# Changing a nanobody against a C-type lectin domain

Target, a C-type lectin domain-containing protein from Oryzias: ASLTMKFCQTCPKDWIQFQESCYFFYNLGSPWKTWDESRQLCQSMKSDLTFTKNTIKYYHDNNQGYWIGLQKVNNIWTWVDGSPDTLGYWKNPGSSEDFAYIIQNAPLNQSWIQFRNSFQNRFICEIKALMF

Starting nanobody: QVQLVESGGGSVQAGGSLRLSCAASGSTIRNLFVAWFRQAPGKGREGVAVILGTPRYADAVKGRFTISQDNAKNTLYLQMNSLKPEDTAMYYCAATNALIIPGPFMRPEDYDYWGQGTQVTVSS

Predicted complex (target, then binder):
Amino acid sequence: ASLTMKFCQTCPKDWIQFQESCYFFYNLGSPWKTWDESRQLCQSMKSDLTFTKNTIKYYHDNNQGYWIGLQKVNNIWTWVDGSPDTLGYWKNPGSSEDFAYIIQNAPLNQSWIQFRNSFQNRFICEIKALMF
Amino acid sequence: QVQLVESGGGSVQAGGSLRLSCAASGSTIRNLFVAWFRQAPGKGREGVAVILGTPRYADAVKGRFTISQDNAKNTLYLQMNSLKPEDTAMYYCAATNALIIPGPFMRPEDYDYWGQGTQVTVSS
């Protein structure tokens, strides 16, 4: 079908299909990346940092988690697709930092951390499928 | 509410085959990660197989078991060939709607929904 024929039923090699998207997890032990570097890497793979609002689960035993596609633009938390965030799942709501990463082992509504771009972290890329 | 119902268990002689089914309802299976676990008498639940991008298997079953998923029937399958007495266990399917990052093993605590299980008994 025309508009629905391009979807992530067959994700790229090493990407994980989940719901209506394909996900790439940058899980290397090093080098970790800043938020900007993470976004640039996702974009080089014709994707962007993830829009996921789900909980995540991972094996790593550290507290750093994964960069997601949420940043503060003109003092408004904004997803990389340009839409404003309406959820605010902050563990640290009083922070003055401008970028977000997600962690496990917290309630969903406290699973995001506000932090600085220069912090090096793992990251998640996402390709959204176009649906009707 | 996601519900999972296993079927296809039974008794078989060593070397035989069984095919397990896990029928899901309350959500489409493509919106979940669904995995097979098993529990032998006196032991904890251990991961058997899951599809995370590609099929992944416990070492003990590699080459003998094949996991597959039929989205149209909302069902997960486990084809078990060359069965051994040590495969005797209660087999469970389990599911989550969390985004699971692949790792070296399957953890029962990552799954929120569990079936009641189907018994597999392999005699020598």
């Amino acid at each position: 079908a025309s508009l629905t024929m391009k979807f992530c039923q067959t994700c790229p090699k090493d990407w994980i299909q989940f719901q209506e998207s394909c996900y790439f997890f940058y899980n290397l032990g090093s080098p970790w990346k800043t938020w900007d570097e993470s976004r640039q890497l996702c974009q080089s793979m014709k994707s962007d940092l993830t829009f996921t609002k789900n909980t995540i689960k991972y094996y790593h035993d550290n507290n750093q988690g994964y960069w997601i596609g949420l940043q503060k633009v003109n003092n408004i938390w904004t997803w990389v697709d340009g839409s404003p965030d309406t959820l605010g799942y902050w563990k640290n709501p009083g922070s003055s930092e401008d970028f977000a990463y997600i962690i496990q082992n917290a309630p969903l509504n406290q699973s995001w951390i506000q932090f600085r771009n220069s912090f090096q972290n793992r990251f998640i890329c996402e390709i959204k499928a176009l649906m009707f | 509410q996601v519900q999972l119902v296993e079927s296809g268990g039974g008794s078989v002689q060593a070397g035989g085959s069984l095919r397990l089914s896990c029928a899901a309802s309350g959500s489409t299976i493509r919106n979940l990660f669904v995995a097979w676990f098993r529990q032998a008498p006196g032991k904890g639940r251990e991961g058997v197989a899951v599809i995370l991008g590609t099929p992944r298997y416990a070492d003990a079953v590699k080459g003998r078991f094949t996991i597959s998923q039929d989205n149209a029937k909302n069902t997960l399958y486990l084809q078990m060939n060359s069965l051994k007495p040590e495969d005797t266990a209660m087999y469970y399917c389990a599911a989550t709607n969390a985004l699971i990052i692949p790792g070296p093993f399957m953890r029962p605590e990552d799954y929120d929904y569990w079936g009641q299980g189907t018994q597999v008994t392999v005699s020598s």

The target site combines strand residues, including Ile16, Phe18, Tyr23 and Phe25, with loops, notably Asn54 to Tyr59. The nanobody approaches mainly through its CDR3 loop. Numbering is sequential along each chain.

All structures and binding outcomes here are computed, and only experiments could confirm them. Each variant changes the nanobody and is compared with the incumbent, the best design so far.

## Proline 102 to phenylalanine, methionine 106 to proline

In CDR3, Pro102 rests against target Ile16 and Phe25, while Met106 grazes target Tyr59. What happens when both are replaced?

Prediction: Predicted affinity is much lower, and no reliable complex emerges. Removing one proline and adding another may reshape the loop, though either change could be responsible.

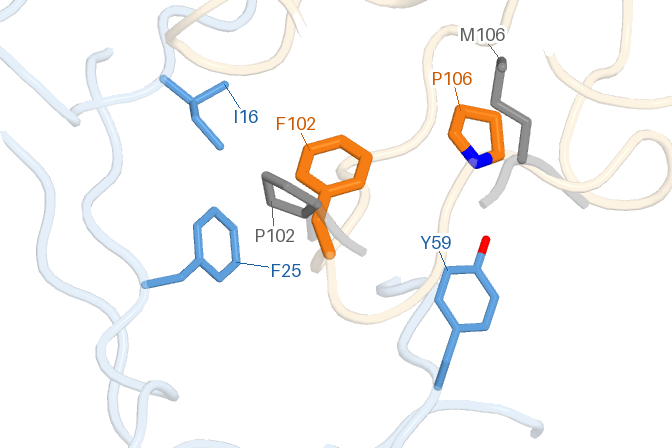
Proline 102 to phenylalanine and methionine 106 to proline near target Ile16, Phe25 and Tyr59, with old side chains gray, new ones orange and target residues blue. These views use one predicted model apiece and draw its polar contacts as dashes; a bond that most other predictions lack is treated as absent in the text.

## Arginine 30 to lysine, glycine 103 to alanine

Arg30 in CDR1 brushes target Gln19, and Gly103 in CDR3 brushes target Tyr59. How do two conservative changes fare?

Prediction: The pair is predicted to impair binding severely, leaving the placement uncertain. Such faint contacts explain little; the loop may need glycine's flexibility.

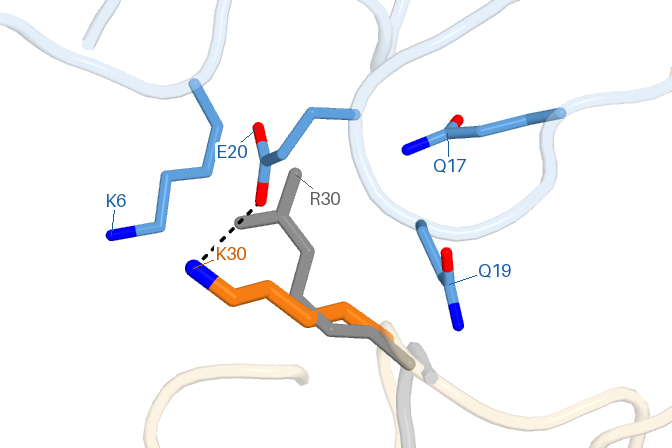
Arginine 30 to lysine near target Gln17, Gln19 and Glu20.

## Leucine 52 to arginine

Leu52 in CDR2 lies just within reach of target Ile16. What does a positive charge do here?

Prediction: This variant is far inferior by the score and has no dependable pose. A long, charged side chain probably suits this hydrophobic neighbour poorly.

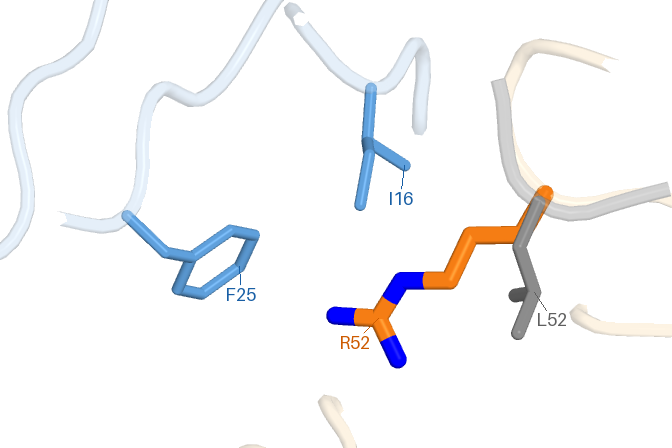
Leucine 52 to arginine, overlaid on the incumbent's pose, near target Ile16 and Phe25.

## Arginine 30 to tyrosine

Arg30 has only its faint contact with target Gln19. How does an aromatic ring compare?

Prediction: Predicted affinity is lower, and the docking is uncertain. Losing the charge near target Glu20 might matter, although lysine kept it in an earlier, also inferior, pair.

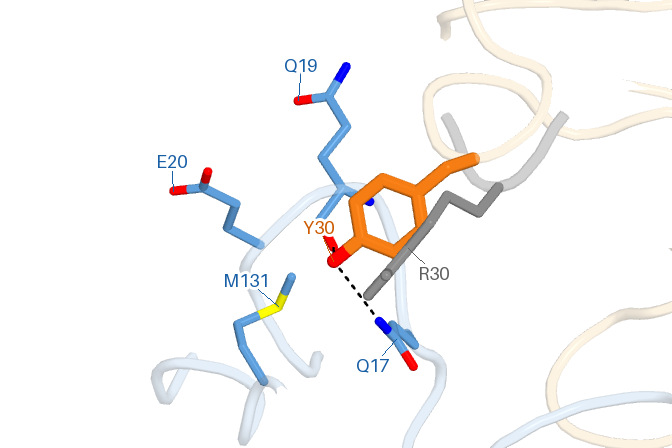
Arginine 30 to tyrosine near target Gln17, Gln19 and Glu20.

## Isoleucine 101 to glutamate, aspartate 110 to leucine

In CDR3, Ile101 contacts target Phe25, Ile56, Tyr58 and Tyr66. Both it and Asp110 form backbone hydrogen bonds with target Lys57. What follows from trading polar and hydrophobic character?

Prediction: The pair is predicted to improve binding and becomes the incumbent. Glu101 hydrogen-bonds to target Asn27 and Tyr66, Leu110 meets target Tyr59, and both Lys57 bonds survive. Nanobody Arg107 loses its bond to the target Tyr58 backbone, but the new polar contacts plausibly outweigh that.

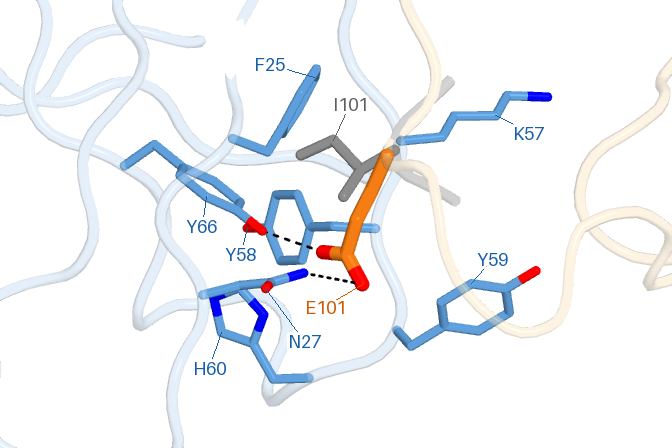
Isoleucine 101 to glutamate among target Phe25, Asn27, Tyr58 and Tyr66.

## Leucine 99 to isoleucine, glutamate 101 to asparagine

Leu99 in CDR3 sits among target Phe18, Tyr23, Phe25, Thr52 and Ile56, while Glu101 bonds to target Asn27 and Tyr66. What do an isomer and a shorter, neutral side chain bring?

Prediction: Superior by the score, this variant takes over. Ile99 keeps the aromatic contacts and trades target Ile56 for Asn54. Asn101 retains only the Tyr66 side-chain bond, while nanobody Asn31 gains a bond to target Gln19. A neutral amide may sit more comfortably among rings, but neither change is isolated.

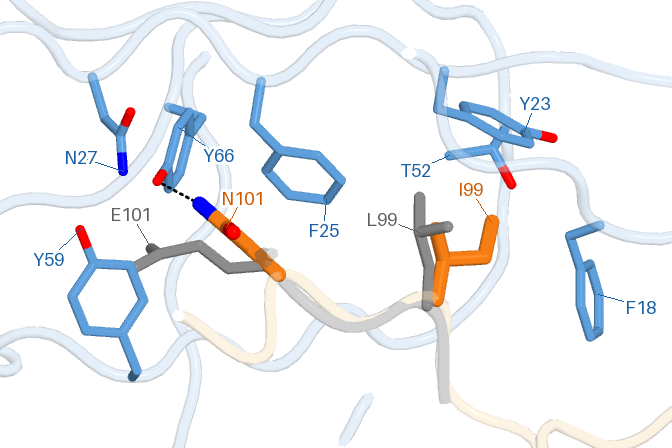
Leucine 99 to isoleucine and glutamate 101 to asparagine near target Phe18, Tyr23, Phe25 and Tyr66.

## Aspartate 112 to glutamine

Asp112 in CDR3 forms a salt bridge with target Lys57. How does a neutral amide compare?

Prediction: The change is predicted to impair binding. Gln112 makes no lasting target contact, which suggests that the charge pairing matters.

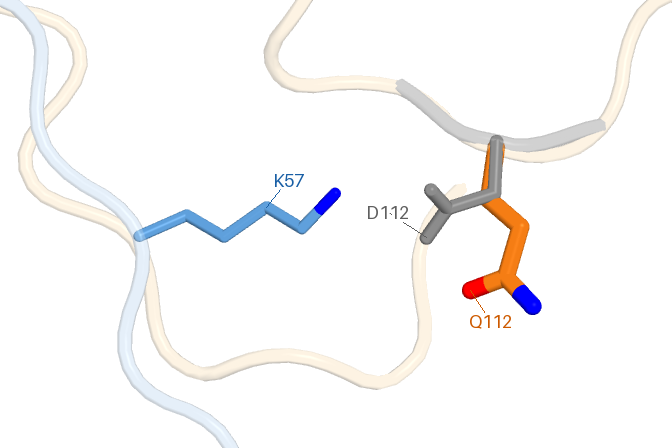
Aspartate 112 to glutamine beside target Lys57.

## Leucine 32 to valine, isoleucine 99 to valine

Leu32 in CDR1 skims target Phe18, and Ile99 nestles against target Phe18, Tyr23 and Phe25. What does trimming both do?

Prediction: Predicted affinity is lower. Val32 still skims Phe18. Val99 keeps the rings and touches target Ile56 instead of Thr52 and Asn54. Nanobody Asn31 and Asn97 lose their bonds to target Gln19 and Asn54, so smaller side chains may seat the loops less snugly.

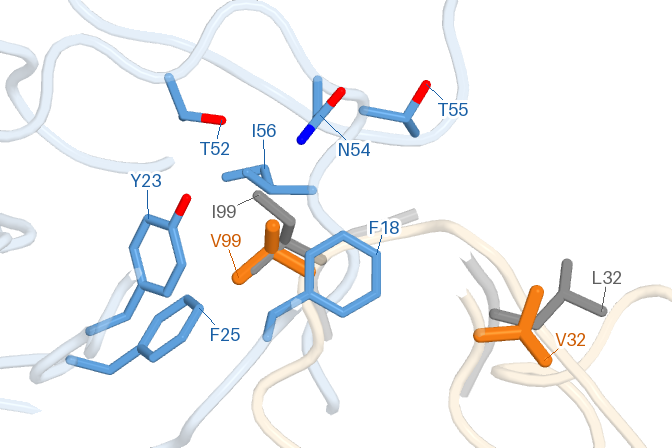
Isoleucine 99 to valine and leucine 32 to valine near target Phe18, Tyr23 and Phe25.

## Isoleucine 99 to serine, leucine 110 to tyrosine

Ile99 occupies the target's aromatic patch, and Leu110 leans on target Lys57 and Tyr58. How do two hydroxyl-bearing replacements fare?

Prediction: The variant is far inferior by the score, with no trustworthy complex. Serine probably leaves the patch underfilled, though Tyr110 may contribute.

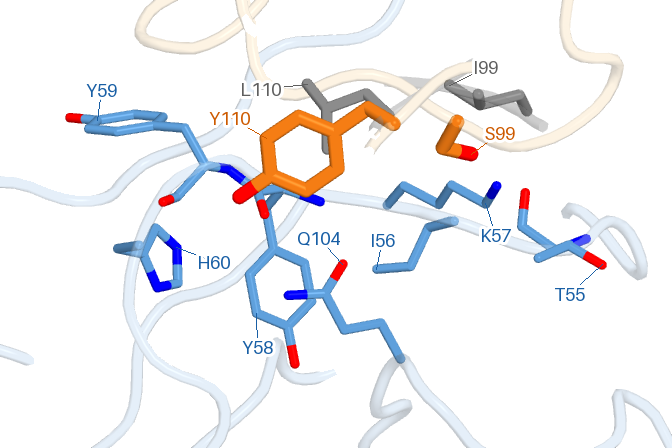
Isoleucine 99 to serine and leucine 110 to tyrosine, overlaid on the incumbent's pose, near target Ile56, Lys57 and Tyr58.

## Leucine 32 to tryptophan, proline 102 to alanine

Leu32 grazes target Phe18, and Pro102 now only grazes target Ile16 and Tyr59. What if one grows and the other shrinks?

Prediction: Together they are predicted to impair binding sharply, and the pose becomes unreliable. Tryptophan may crowd CDR1, or CDR3 may miss proline's rigidity.

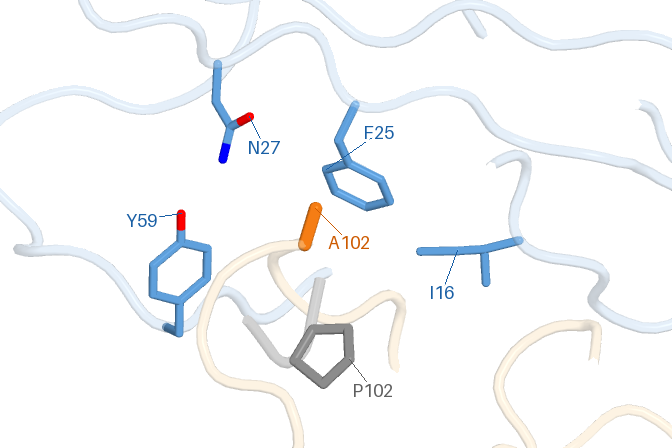
Proline 102 to alanine, overlaid on the incumbent's pose, near target Ile16, Phe25 and Tyr59.

## Arginine 56 to isoleucine, isoleucine 99 to tyrosine

Nanobody Arg56 in CDR2 scarcely reaches target Ile16, while Ile99 meets three target rings. What does adding a hydrophobe and another ring do?

Prediction: Predicted affinity is far lower, with no settled pose. Tyrosine may be too bulky at 99, but the CDR2 change cannot be excluded.

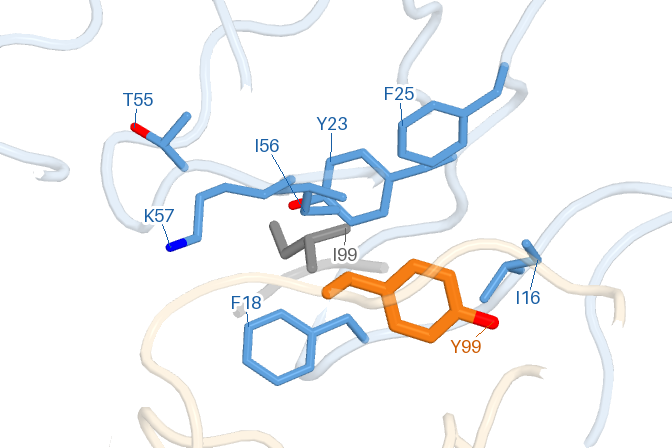
Isoleucine 99 to tyrosine among target Phe18, Tyr23, Phe25 and Ile56.

## Asparagine 31 to histidine, phenylalanine 33 to valine

In CDR1, Asn31 hydrogen-bonds to target Gln19, and Phe33 covers target Ile16, Gln17 and Phe18. What happens when both change shape?

Prediction: Predicted affinity is higher, making this the incumbent. His31 only brushes target Phe18 and Gln19, and Val33 keeps just Phe18. However, nanobody Leu52 gains a backbone-to-backbone bond with target Gln17, and Ile99 reaches target Ile56. Removing the phenyl ring may let CDR2 approach the strand.

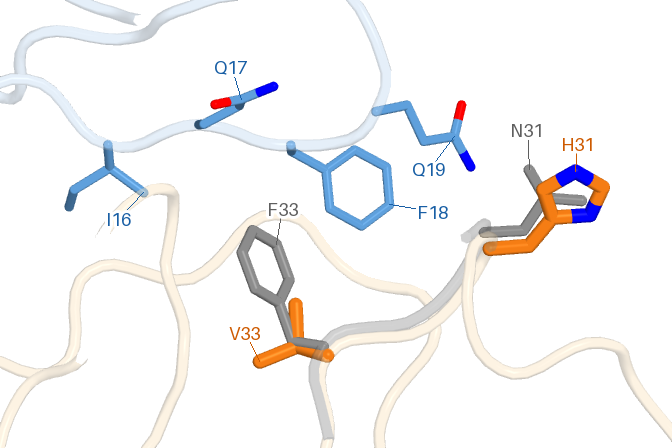
Phenylalanine 33 to valine and asparagine 31 to histidine along target Ile16 to Gln19.

## Proline 104 to leucine

Pro104 in CDR3 lies against target Tyr59. How does a more flexible hydrophobe compare?

Prediction: This single change is predicted to impair binding greatly, and no convincing pose remains. Proline likely both shapes the loop and fits the tyrosine ring.

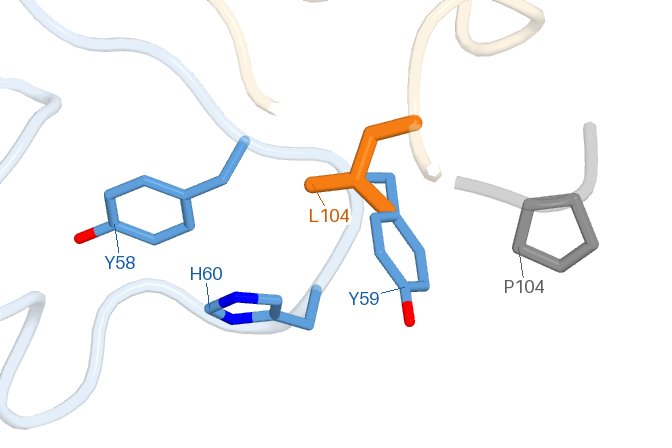
Proline 104 to leucine, overlaid on the incumbent's pose, near target Tyr58, Tyr59 and His60.

## Alanine 98 to tyrosine, leucine 110 to arginine

In CDR3, Ala98 touches target Thr55 and Lys57, and Leu110 touches target Lys57 and Tyr58. What do added bulk and charge bring?

Prediction: By the score, the pair is far inferior, and its placement is doubtful. Tyrosine may not fit, or arginine may repel Lys57.

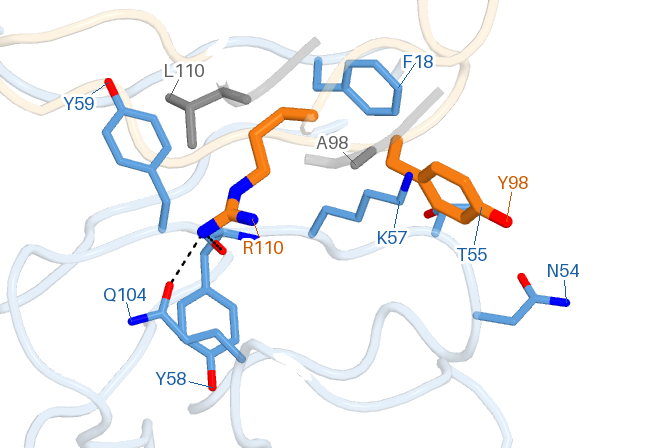
Alanine 98 to tyrosine and leucine 110 to arginine near target Thr55, Lys57 and Tyr58.

## Leucine 52 to tyrosine, asparagine 97 to tyrosine

Leu52 contacts target Ile16 and bonds to the Gln17 backbone, while Asn97 in CDR3 has a backbone bond with target Asn54. How do two tyrosines fare?

Prediction: Predicted affinity is much lower. Tyr52 keeps Ile16 and Tyr97 grazes target Phe18 and Asn54, but both bonds vanish, as does nanobody Asn101's backbone bond with target Tyr59. The rings may displace the loops, and Pro102's renewed packing on target Ile16 and Phe25 apparently cannot compensate.

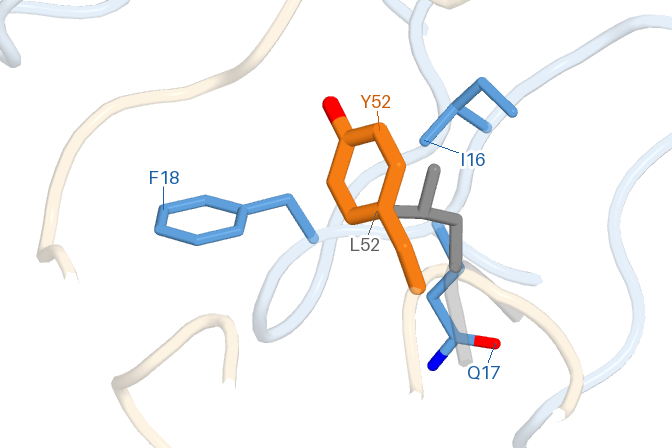
Leucine 52 to tyrosine beside target Ile16, Gln17 and Phe18.

## Leucine 110 to aspartate

Leu110 rests on target Lys57 and Tyr58. What does the original aspartate do in this setting?

Prediction: The reversion is superior by the score and is kept. Asp110 forms a backbone bond with Lys57, nanobody Arg107 regains its Tyr58 bond, and Pro102 packs against target Ile16, though Asn101 loses its backbone bond with target Tyr59. An acid plausibly suits the neighbouring lysine, so the earlier paired gain probably came from position 101.

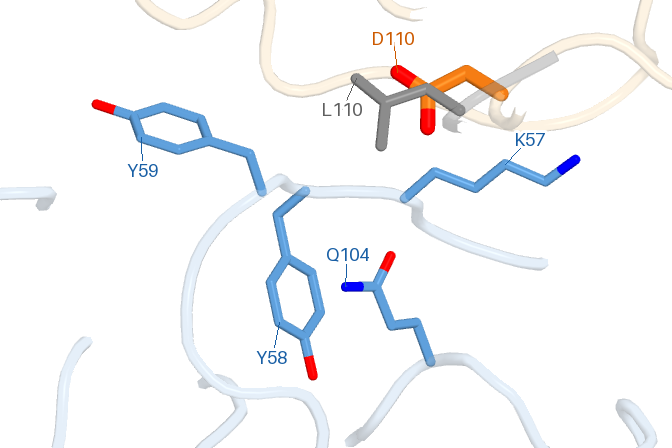
Leucine 110 to aspartate near target Lys57, Tyr58 and Tyr59.

## The resulting design

The best design overall: QVQLVESGGGSVQAGGSLRLSCAASGSTIRHLVVAWFRQAPGKGREGVAVILGTPRYADAVKGRFTISQDNAKNTLYLQMNSLKPEDTAMYYCAATNAIINPGPFMRPEDYDYWGQGTQVTVSS

It carries asparagine 31 to histidine, phenylalanine 33 to valine, leucine 99 to isoleucine and isoleucine 101 to asparagine. Its predicted affinity is much higher than the starting nanobody's, and its interface is confidently modelled. Here Arg30 forms a salt bridge with target Glu20, and Asn101 bonds to both target Asn27 and Tyr66.

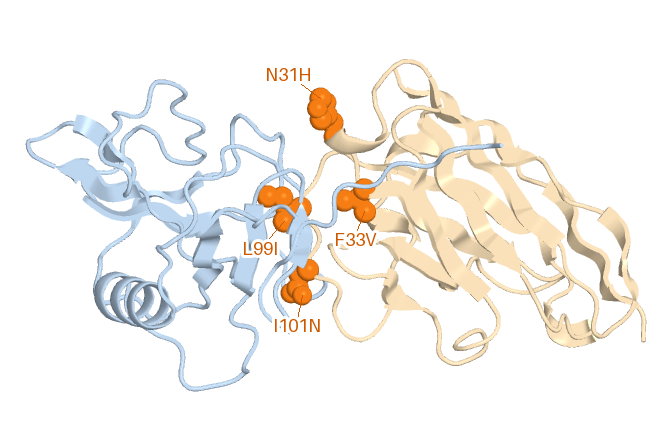
The final complex, with the target pale blue, the nanobody pale orange and side chains that differ from the start as orange spheres.

## What this target wants

The predictions favor a medium-sized aliphatic side chain at nanobody position 99, against target Phe18, Tyr23 and Phe25, and a polar one at 101, facing target Asn27 and Tyr66. Both positions anchor to target Lys57 through the backbone. Aspartates at 110 and 112 suit that lysine, and Pro104 suits target Tyr59. Outside CDR3, they favor Arg30, His31 together with Val33, and Leu52 beside the target strand.

They disfavor removing the charge at 112, replacing Pro104 with leucine, and placing arginine at 52 or tyrosine at 30. Evidence from paired changes alone also cautions against replacing Pro102 or Gly103, shrinking position 99, and adding bulky rings at 32, 52 or 97 to 99.